# Substitutions in a minibinder against an HTH crp-type domain-containing protein

The target was an HTH crp-type domain-containing protein from a Gemmatimonadota bacterium.

Target sequence: MSRRLRRVDEKVGSLVLLDVNGRVAQLLLDLADEAGSDKITRRLTHHTIAQMIGSSRETVSRTMRELVDRGYIEISRREILIRDRAALEASAGRS

Starting binder sequence: HDDDEELEDFDAYEILLIFDLEVRRNGGRISLREIRNYFRALRRAARREGGEREARRAAREFKRIVERRMRRANPRLYREAIRLLDRLEAQ

Modelled complex:
């Protein structure tokens, strides 16, 4: 089988296995890109994020805390700040 | 500007998370005014989500955060914070 067929299979497998962590990371990067800044000042509750990515609020909140603990983002009542864009991109499968 | 209004869009879990992270970031330092604002917003959100039972649960979780982040780092502020929270619950 050619290398091309293996690449297509890997892409399908990645999409099927994309977890909430990757979906959250992807959403945050998309919002930062739309804003032209690593500072996301649009008011985003974890409930809204959960609706956007098809997850529960509790799962999103746990994921966001993990991203903070890893140093990838910071969260305050006014903003979400991307601290390590490369790491967040890796979490989203973009690296 | 009214800090309580800035928190009204968040649910109880988010308020607890944001509070914990901000106090941690500041090494256990936070004003009693800020503690009061977070606690009031938390109880309002918890009541909307599950009534007084949820508000009592959220209050216990908030006090655990205050203890974890502040008791050793700033014992005087910790004692004042707990007294404040107890007064607010009595209201």
């Amino acid at each position: 089988m050619s290398r091309r067929l293996r690449r297509v299979d890997e892409k399908v497998g990645s999409l099927v296995l994309l977890d909430v962590n990757g979906r959250v990371a992807q959403l945050l990067l998309d919002l930062a890109d739309e804003a032209g800044s690593d500072k996301i000042t649009r008011r985003l509750t974890h409930h809204t994020i959960a609706q956007m990515i098809g997850s529960s609020r509790e799962t999103v909140s746990r994921t966001m805390r993990e991203l903070v603990d890893r140093g990838y983002i910071e969260i305050s009542r006014r903003e979400i700040l991307i601290r390590d864009r490369a790491a967040l991109e890796a979490s989203a499968g973009r690296s | 500007h009214d800090d309580d209004e800035e928190l009204e869009d968040f649910d109880a879990y988010e308020i607890l998370l944001i509070f914990d992270l901000e106090v941690r970031r500041n090494g256990g330092r936070i004003s009693l005014r800020e503690i009061r604002n977070y606690f009031r917003a938390l109880r309002r959100a918890a009541r909307r989500e599950g009534g007084e039972r949820e508000a009592r649960r959220a209050a216990r979780e908030f006090k655990r955060i205050v203890e974890r982040r502040m008791r050793r780092a700033n014992p005087r502020l910790y004692r004042e914070a707990i007294r404040l929270l107890d007064r607010l619950e009595a209201q």

All structures and changes in binding described here were predicted by computation, and none was observed in an experiment.

## Step 1: E14D

With E14D, the binder outperformed the starting design in silico by a wide margin. The starting design had no reliable placement on the target, so there were no old contacts to compare. In the variant, D14 in the binder's second helix lay against target T45 and H46 and formed hydrogen bonds to H46, including its backbone.

Aspartate carries the same charge as glutamate but is shorter by a methylene group. The shorter, less flexible side chain probably held its carboxylate at a suitable distance from the target backbone. This variant became the incumbent, the best design so far.

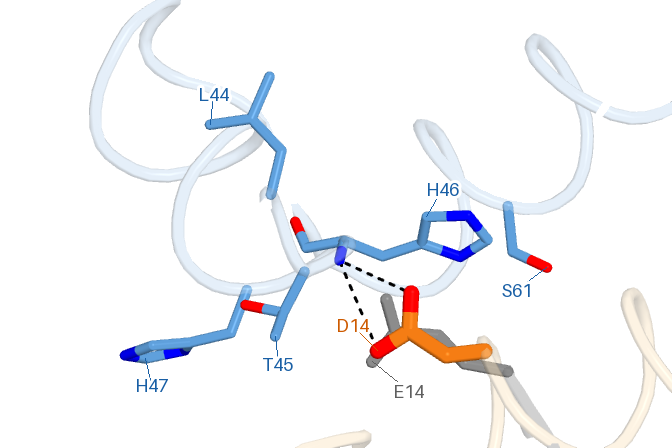
E14D is shown near target L44, T45, H46, H47 and S61, with the old side chain gray, the new one orange and target residues blue. Here and below, any dashes link polar atoms that lie close in one sampled model; a bond that most other predictions lack is treated as absent in the text.

## Step 2: R25Q

R25Q underperformed the incumbent in silico. R25, in the second helix, had made a hydrogen bond to the backbone of target I75. Glutamine preserved that bond and added contact with target V68 and E74.

Other contacts shifted as well. Binder L7, L17 and L21 gained packing, while binder F10, Y13 and D14 lost theirs against target R43, E58 and T45, respectively. The shorter side chain may have kept its bond at the cost of a poorer fit elsewhere. R25 was retained.

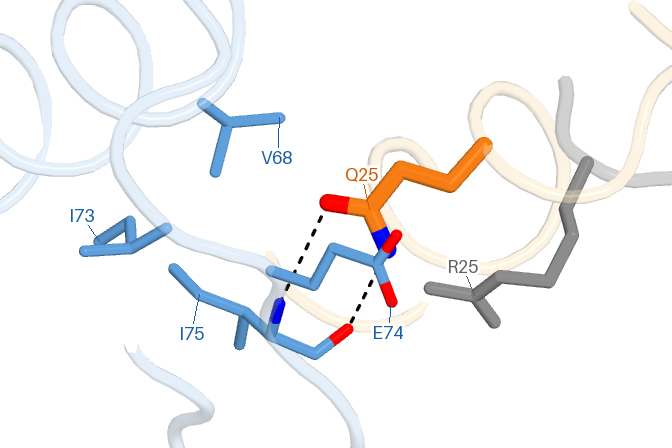
R25Q is shown beside target V68, I73, E74 and I75.

## Step 3: E22I

A variant carrying E22I underperformed severely in silico. In the incumbent, E22 reached from the second helix to form a salt bridge with target R77. Isoleucine could not pair with that charge, and the complex no longer had a dependable predicted arrangement. The lost bridge was a plausible cause, although a side chain branched at its beta carbon might also have disturbed the helix. E22 stayed.

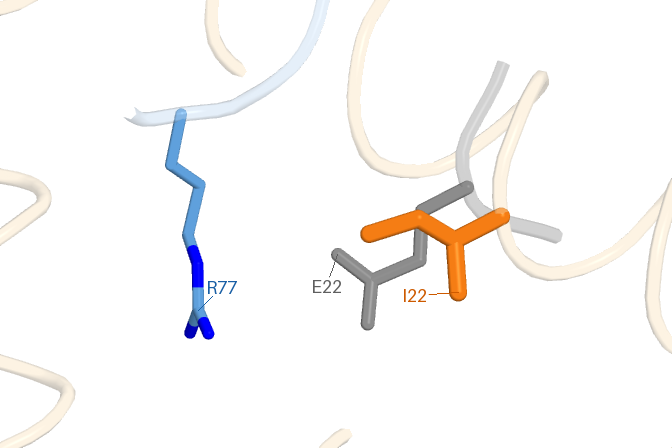
E22I is shown with target R77.

## Step 4: E6D + F10Y

Together, E6D + F10Y roughly matched the incumbent in silico. E6, in the first helix, had rested against target R77 and R78 and formed salt bridges with both. D6 instead paired with target R43 and R78, still touched R77, and hydrogen bonded to R43 through the backbone. In the following binder loop, Y10 kept the contacts of F10 with target R43, T45 and R77 and added a hydrogen bond to the R77 backbone.

The pair preserved an acid and an aromatic ring beside the target's arginines, which may explain the even result. Their separate effects could not be distinguished, and neither was kept.

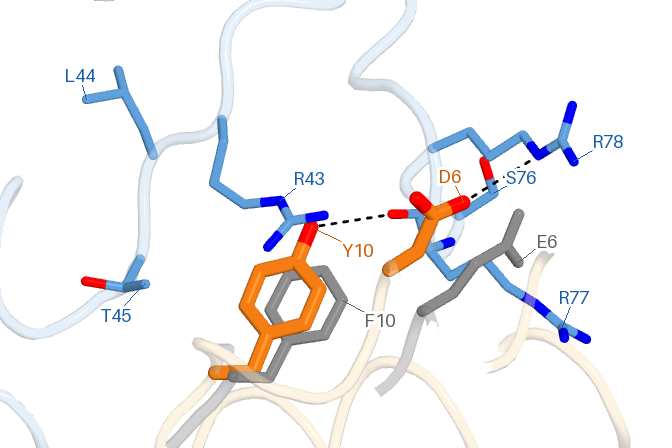
E6D + F10Y is shown among target R43, L44, T45, S76, R77 and R78.

## Step 5: R68K

R68K left performance in silico essentially unchanged. Neither arginine nor lysine at this position in the binder's fourth helix made a persistent contact with the target. An exchange that conserved charge at such a site presumably had little to disturb, and the incumbent remained.

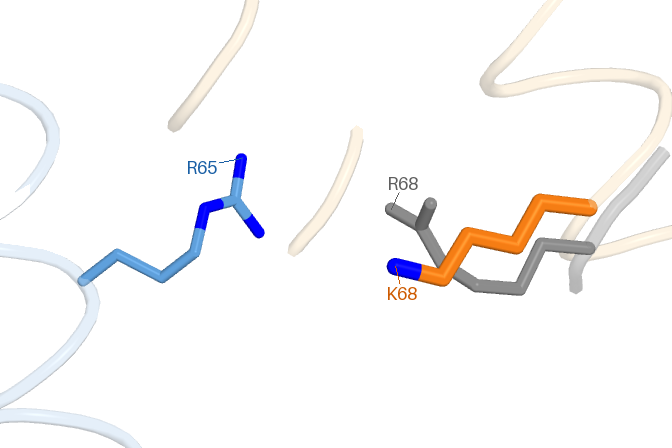
Binder substitution R68K is shown with target R65.

## Step 6: E49N

The E49N variant was about level with the incumbent in silico. E49, in the third helix, had leaned on target R57 and formed a salt bridge with it, whereas the shorter, neutral asparagine only grazed R57. This bridge apparently contributed little, as is common when exposed charges can interact with water instead. The substitution was not adopted.

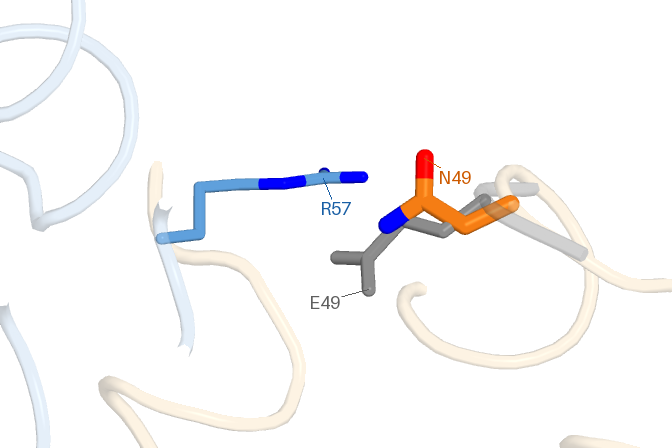
E49N is shown next to target R57.

## Step 7: D14L + I18H

The combination D14L + I18H greatly underperformed in silico. Both positions lay in the second helix, where D14 had hydrogen bonded to target H46 and I18 had packed against target S76 and R77. With both replaced, the binder could not be placed with confidence.

Leucine removed a side chain that accepted hydrogen bonds, and histidine put a polar ring where an aliphatic group had fitted. Step 1 made the loss of D14 a likely contributor, but either change could have done harm. Both were discarded.

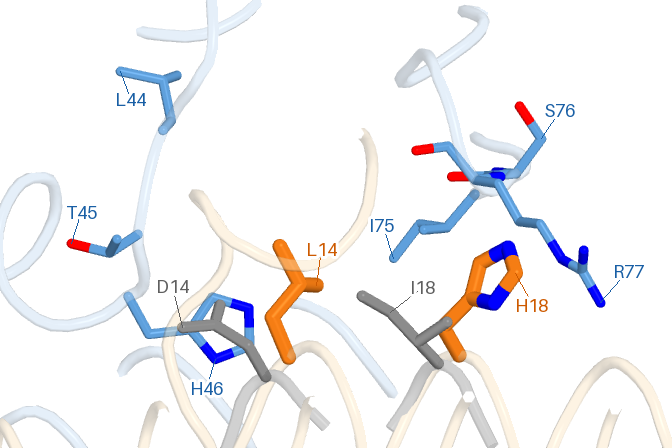
D14L + I18H is shown with target L44, T45, H46, I75, S76 and R77.

## Step 8: L17F

L17F strongly outperformed the incumbent in silico. From the second helix, L17 had contacted target H46, M64 and R65. Phenylalanine kept these neighbors and also reached target S61 and I75. Its broad, nonpolar ring probably filled the space between them more completely than leucine had.

Elsewhere, binder E6 and D9 gained packing against target R43, and binder R24 came near the similarly charged target R65. Binder Y13 lost contact with target E58, while D14 lost its packing and side-chain hydrogen bond with H46 but kept the bond to its backbone. The variant became the new incumbent, carrying E14D + L17F.

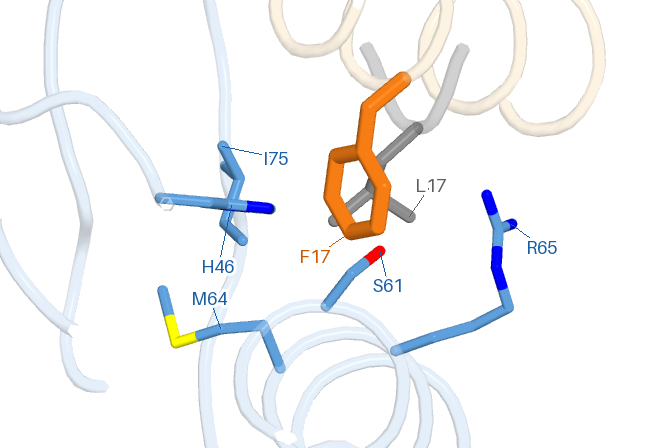
L17F is shown among target H46, S61, M64, R65 and I75.

## Step 9: L21A

With L21A, the design underperformed in silico. L21 sat a helical turn beyond F17 and covered the hydrophobic target residues V68 and I75, whereas alanine made only glancing contact with I75. Binder F17 gained contact with V68 and binder I18 with I75, but F17 left target S61, and binder E6 and D9 lost their packing on target R43. These adjustments apparently did not replace the fit of leucine, which was retained.

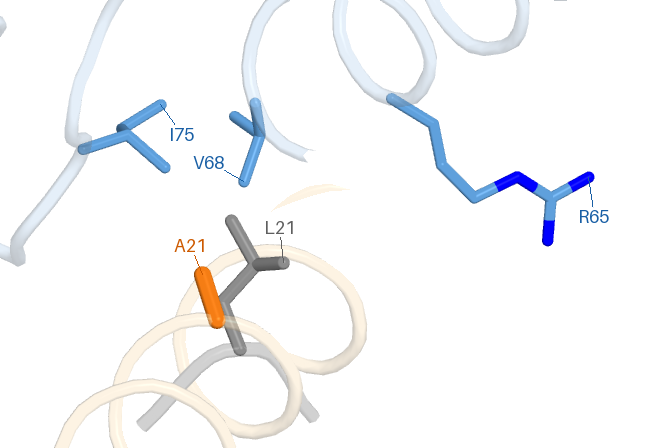
L21A is shown facing target R65, V68 and I75.

## Step 10: L21F

L21F underperformed by a large margin in silico. Where leucine had fitted against target V68 and I75, phenylalanine left the binder without a credible binding position. A rigid ring may have been too bulky here, particularly with F17 close by. The enlargement that had helped at position 17 did not transfer to position 21, and the incumbent stood.

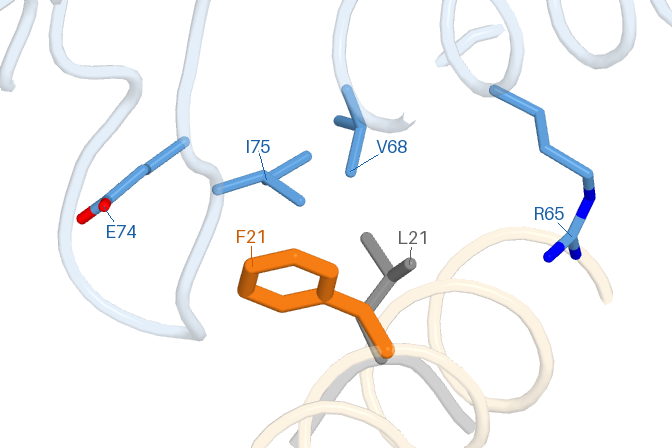
L21F is shown near target R65, V68, E74 and I75.

## Step 11: F17Y

Introducing F17Y made the design underperform drastically in silico. F17 had nestled among target H46, S61, M64, R65 and I75, but the tyrosine variant yielded no trustworthy complex. Tyrosine differs only by a hydroxyl group, which needs both room and a hydrogen-bonding partner when buried. The site probably lacked one or both, so F17 was kept.

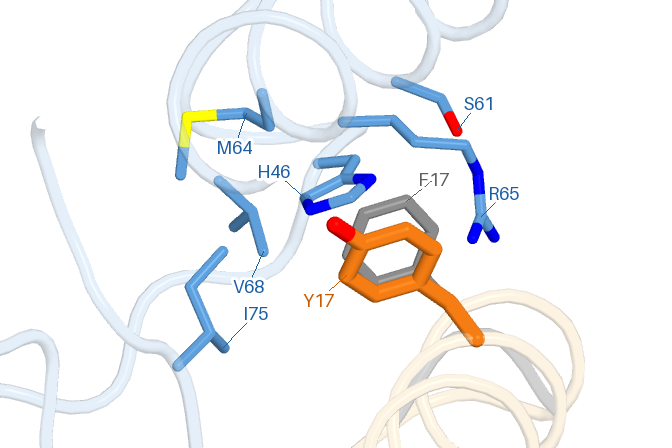
F17Y is shown with target H46, S61, M64, R65, V68 and I75, with the variant superimposed on the earlier design's pose.

## Step 12: F10Q

The F10Q variant underperformed the incumbent in silico. Glutamine at this loop position touched target R43, as phenylalanine had. However, binder E6 and D9 lost their packing against R43, and D9 also lost its salt bridge to it. Binder D14 regained contact with target H46.

An aromatic ring may have helped organize the residues around R43, a reading consistent with the tolerance of tyrosine in step 4. F10 remained.

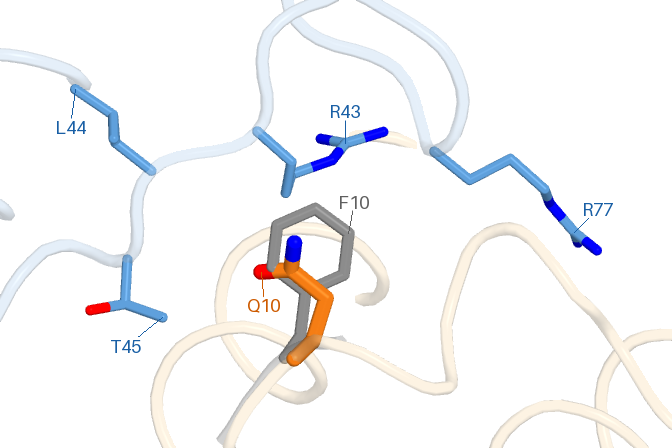
F10Q is shown beside target R43, L44, T45 and R77.

## Step 13: L21V

In silico, L21V underperformed sharply. Valine retained leucine's contact with target V68 but not with I75. Binder F17 also lost contact with target S61, while binder F10 gained contact with target T45.

Size alone could not explain why valine fared worse than the smaller alanine. Its beta branching is less favorable in a helix and may have compounded the loss of reach. Together, the variants suggested that this position depended on leucine's particular shape, and L21 stayed.

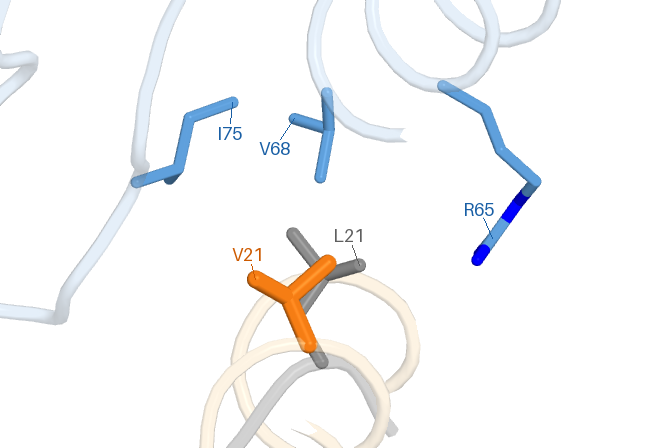
L21V is shown opposite target R65, V68 and I75.

## Step 14: E6D + L21A

E6D + L21A underperformed the incumbent in silico. D6 kept the salt bridge that E6 had made with target R78, lost the one with R77, and exchanged packing on target R43 for a backbone hydrogen bond. A21 scarcely reached target V68 and I75, and binder F17 again gained V68 while losing S61.

The outcome resembled that of L21A alone, so the missing leucine was probably sufficient to explain it. Neither substitution was carried forward.

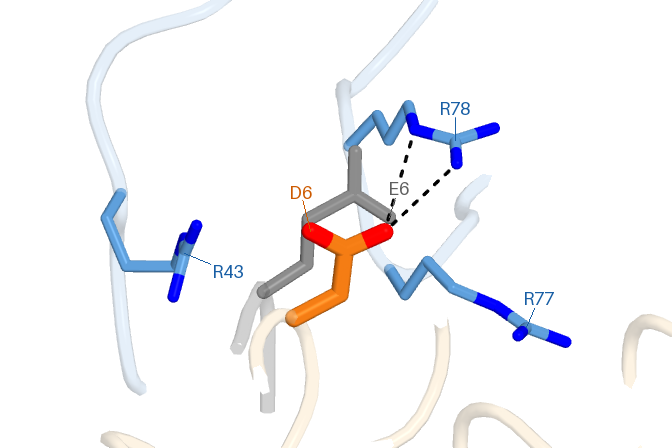
The E6D substitution of this pair is shown with target R43, R77 and R78.

## Step 15: F17Y + R24Y

Combining F17Y + R24Y produced a design that underperformed heavily in silico. In the incumbent's second helix, F17 had filled the site around target M64, while R24 had formed a salt bridge with target D69 close to the positive charge of target R65. The double variant had no reliable docked structure. Since F17Y alone had done the same, little could be learned about R24Y. Both were dropped.

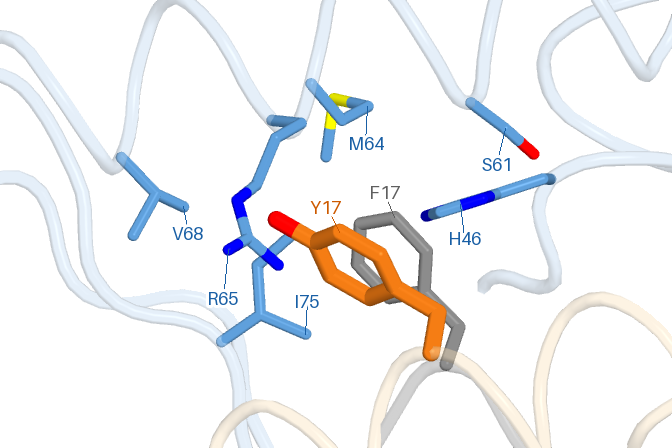
The F17Y substitution of this pair is shown with target H46, S61, M64, R65, V68 and I75.

## Step 16: D4W + E34W

D4W + E34W outperformed the incumbent in silico. D4, in the first helix, had made no lasting target contact, whereas W4 packed against target R77. In the third helix, E34 had formed a salt bridge with R77, which W34 only brushed.

An indole ring offers a broad face for an arginine side chain, so the new packing was a plausible source of the gain. This step alone could not divide the credit. Both substitutions entered the incumbent.

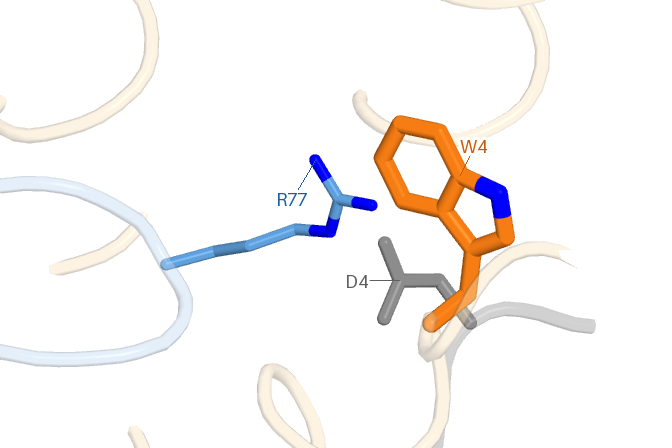
The D4W substitution of this pair is shown with target R77.

## Step 17: R24Q

R24Q performed on a par with the incumbent in silico. Glutamine made only faint contact with target R65 and D69, removing both arginine's attraction to D69 and its likely repulsion from R65. The effects may have cancelled, or both may have been small. R24 was retained.

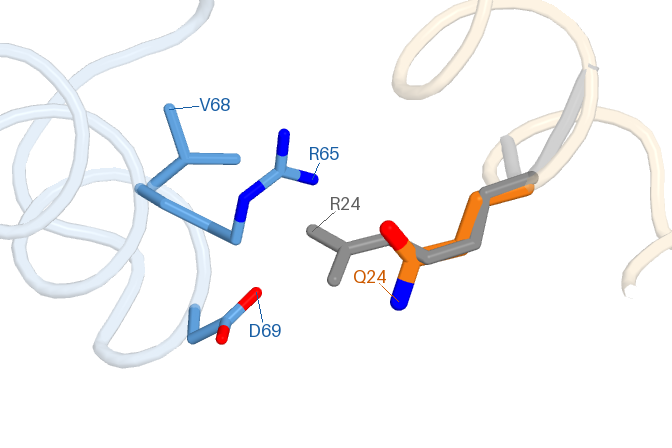
R24Q is shown near target R65, V68 and D69.

## Step 18: W34D

W34D made no appreciable difference in silico. The marginal contact of W34 with target R77 disappeared, aspartate found no stable target partner, and binder E6 gained a backbone hydrogen bond to target R43. Tryptophan at position 34 thus seemed dispensable, which pointed to W4 as the likelier source of the gain in step 16. The incumbent was unchanged.

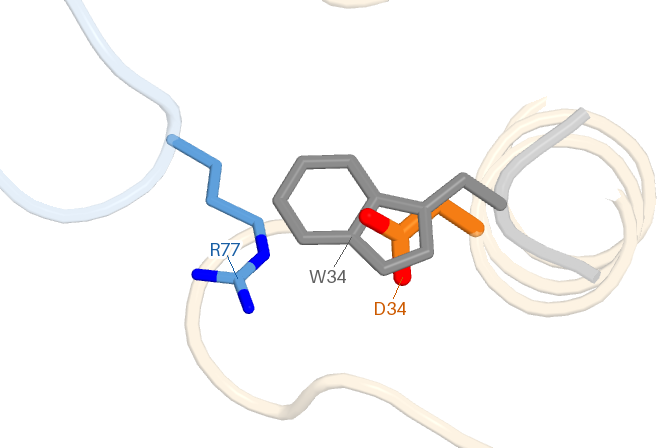
W34D is shown with target R77.

## The final design: D4W + E14D + L17F + E34W

The best design overall came from step 16. It far outperformed the starting design in silico and had a confidently predicted interface.

Final binder sequence: HDDWEELEDFDAYDILFIFDLEVRRNGGRISLRWIRNYFRALRRAARREGGEREARRAAREFKRIVERRMRRANPRLYREAIRLLDRLEAQ

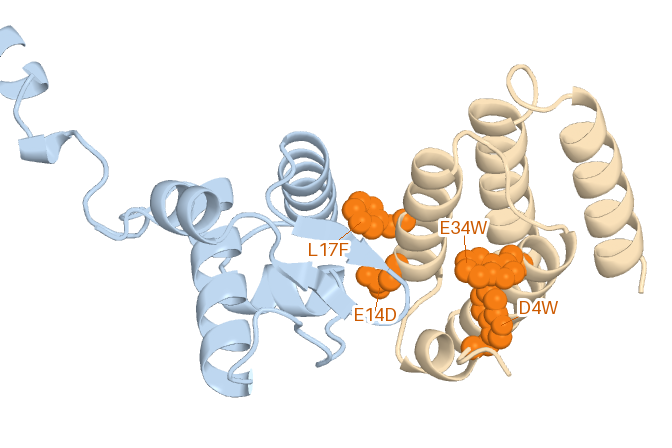
The final complex is shown with the target pale blue, the binder pale orange and the side chains changed by D4W + E14D + L17F + E34W as orange spheres.

## What the predictions favored

The binder's second helix carried the core of the interface. The predictions favored aspartate at position 14, bonded to the backbone of target H46; phenylalanine at 17, among target H46, S61, M64, R65 and I75; and leucine at 21, against target V68 and I75. Arginine was preferred to glutamine at 25, by the target I75 backbone, and glutamate to isoleucine at 22, although the E22 salt bridge was not among the final contacts.

Around target R43, R77 and R78, the modelled interface paired acids at binder positions 6 and 9 with aromatic packing from position 10 and, probably helpfully, tryptophan at 4. Binder positions 24, 34, 49 and 68 tolerated the single substitutions tried.

The predictions argued against tyrosine at 17, alanine, valine or phenylalanine at 21, glutamine at 10, and the pair D14L + I18H. Predicted binding was most sensitive to side-chain shape at the center of the interface, where even a methylene or hydroxyl group made a large difference.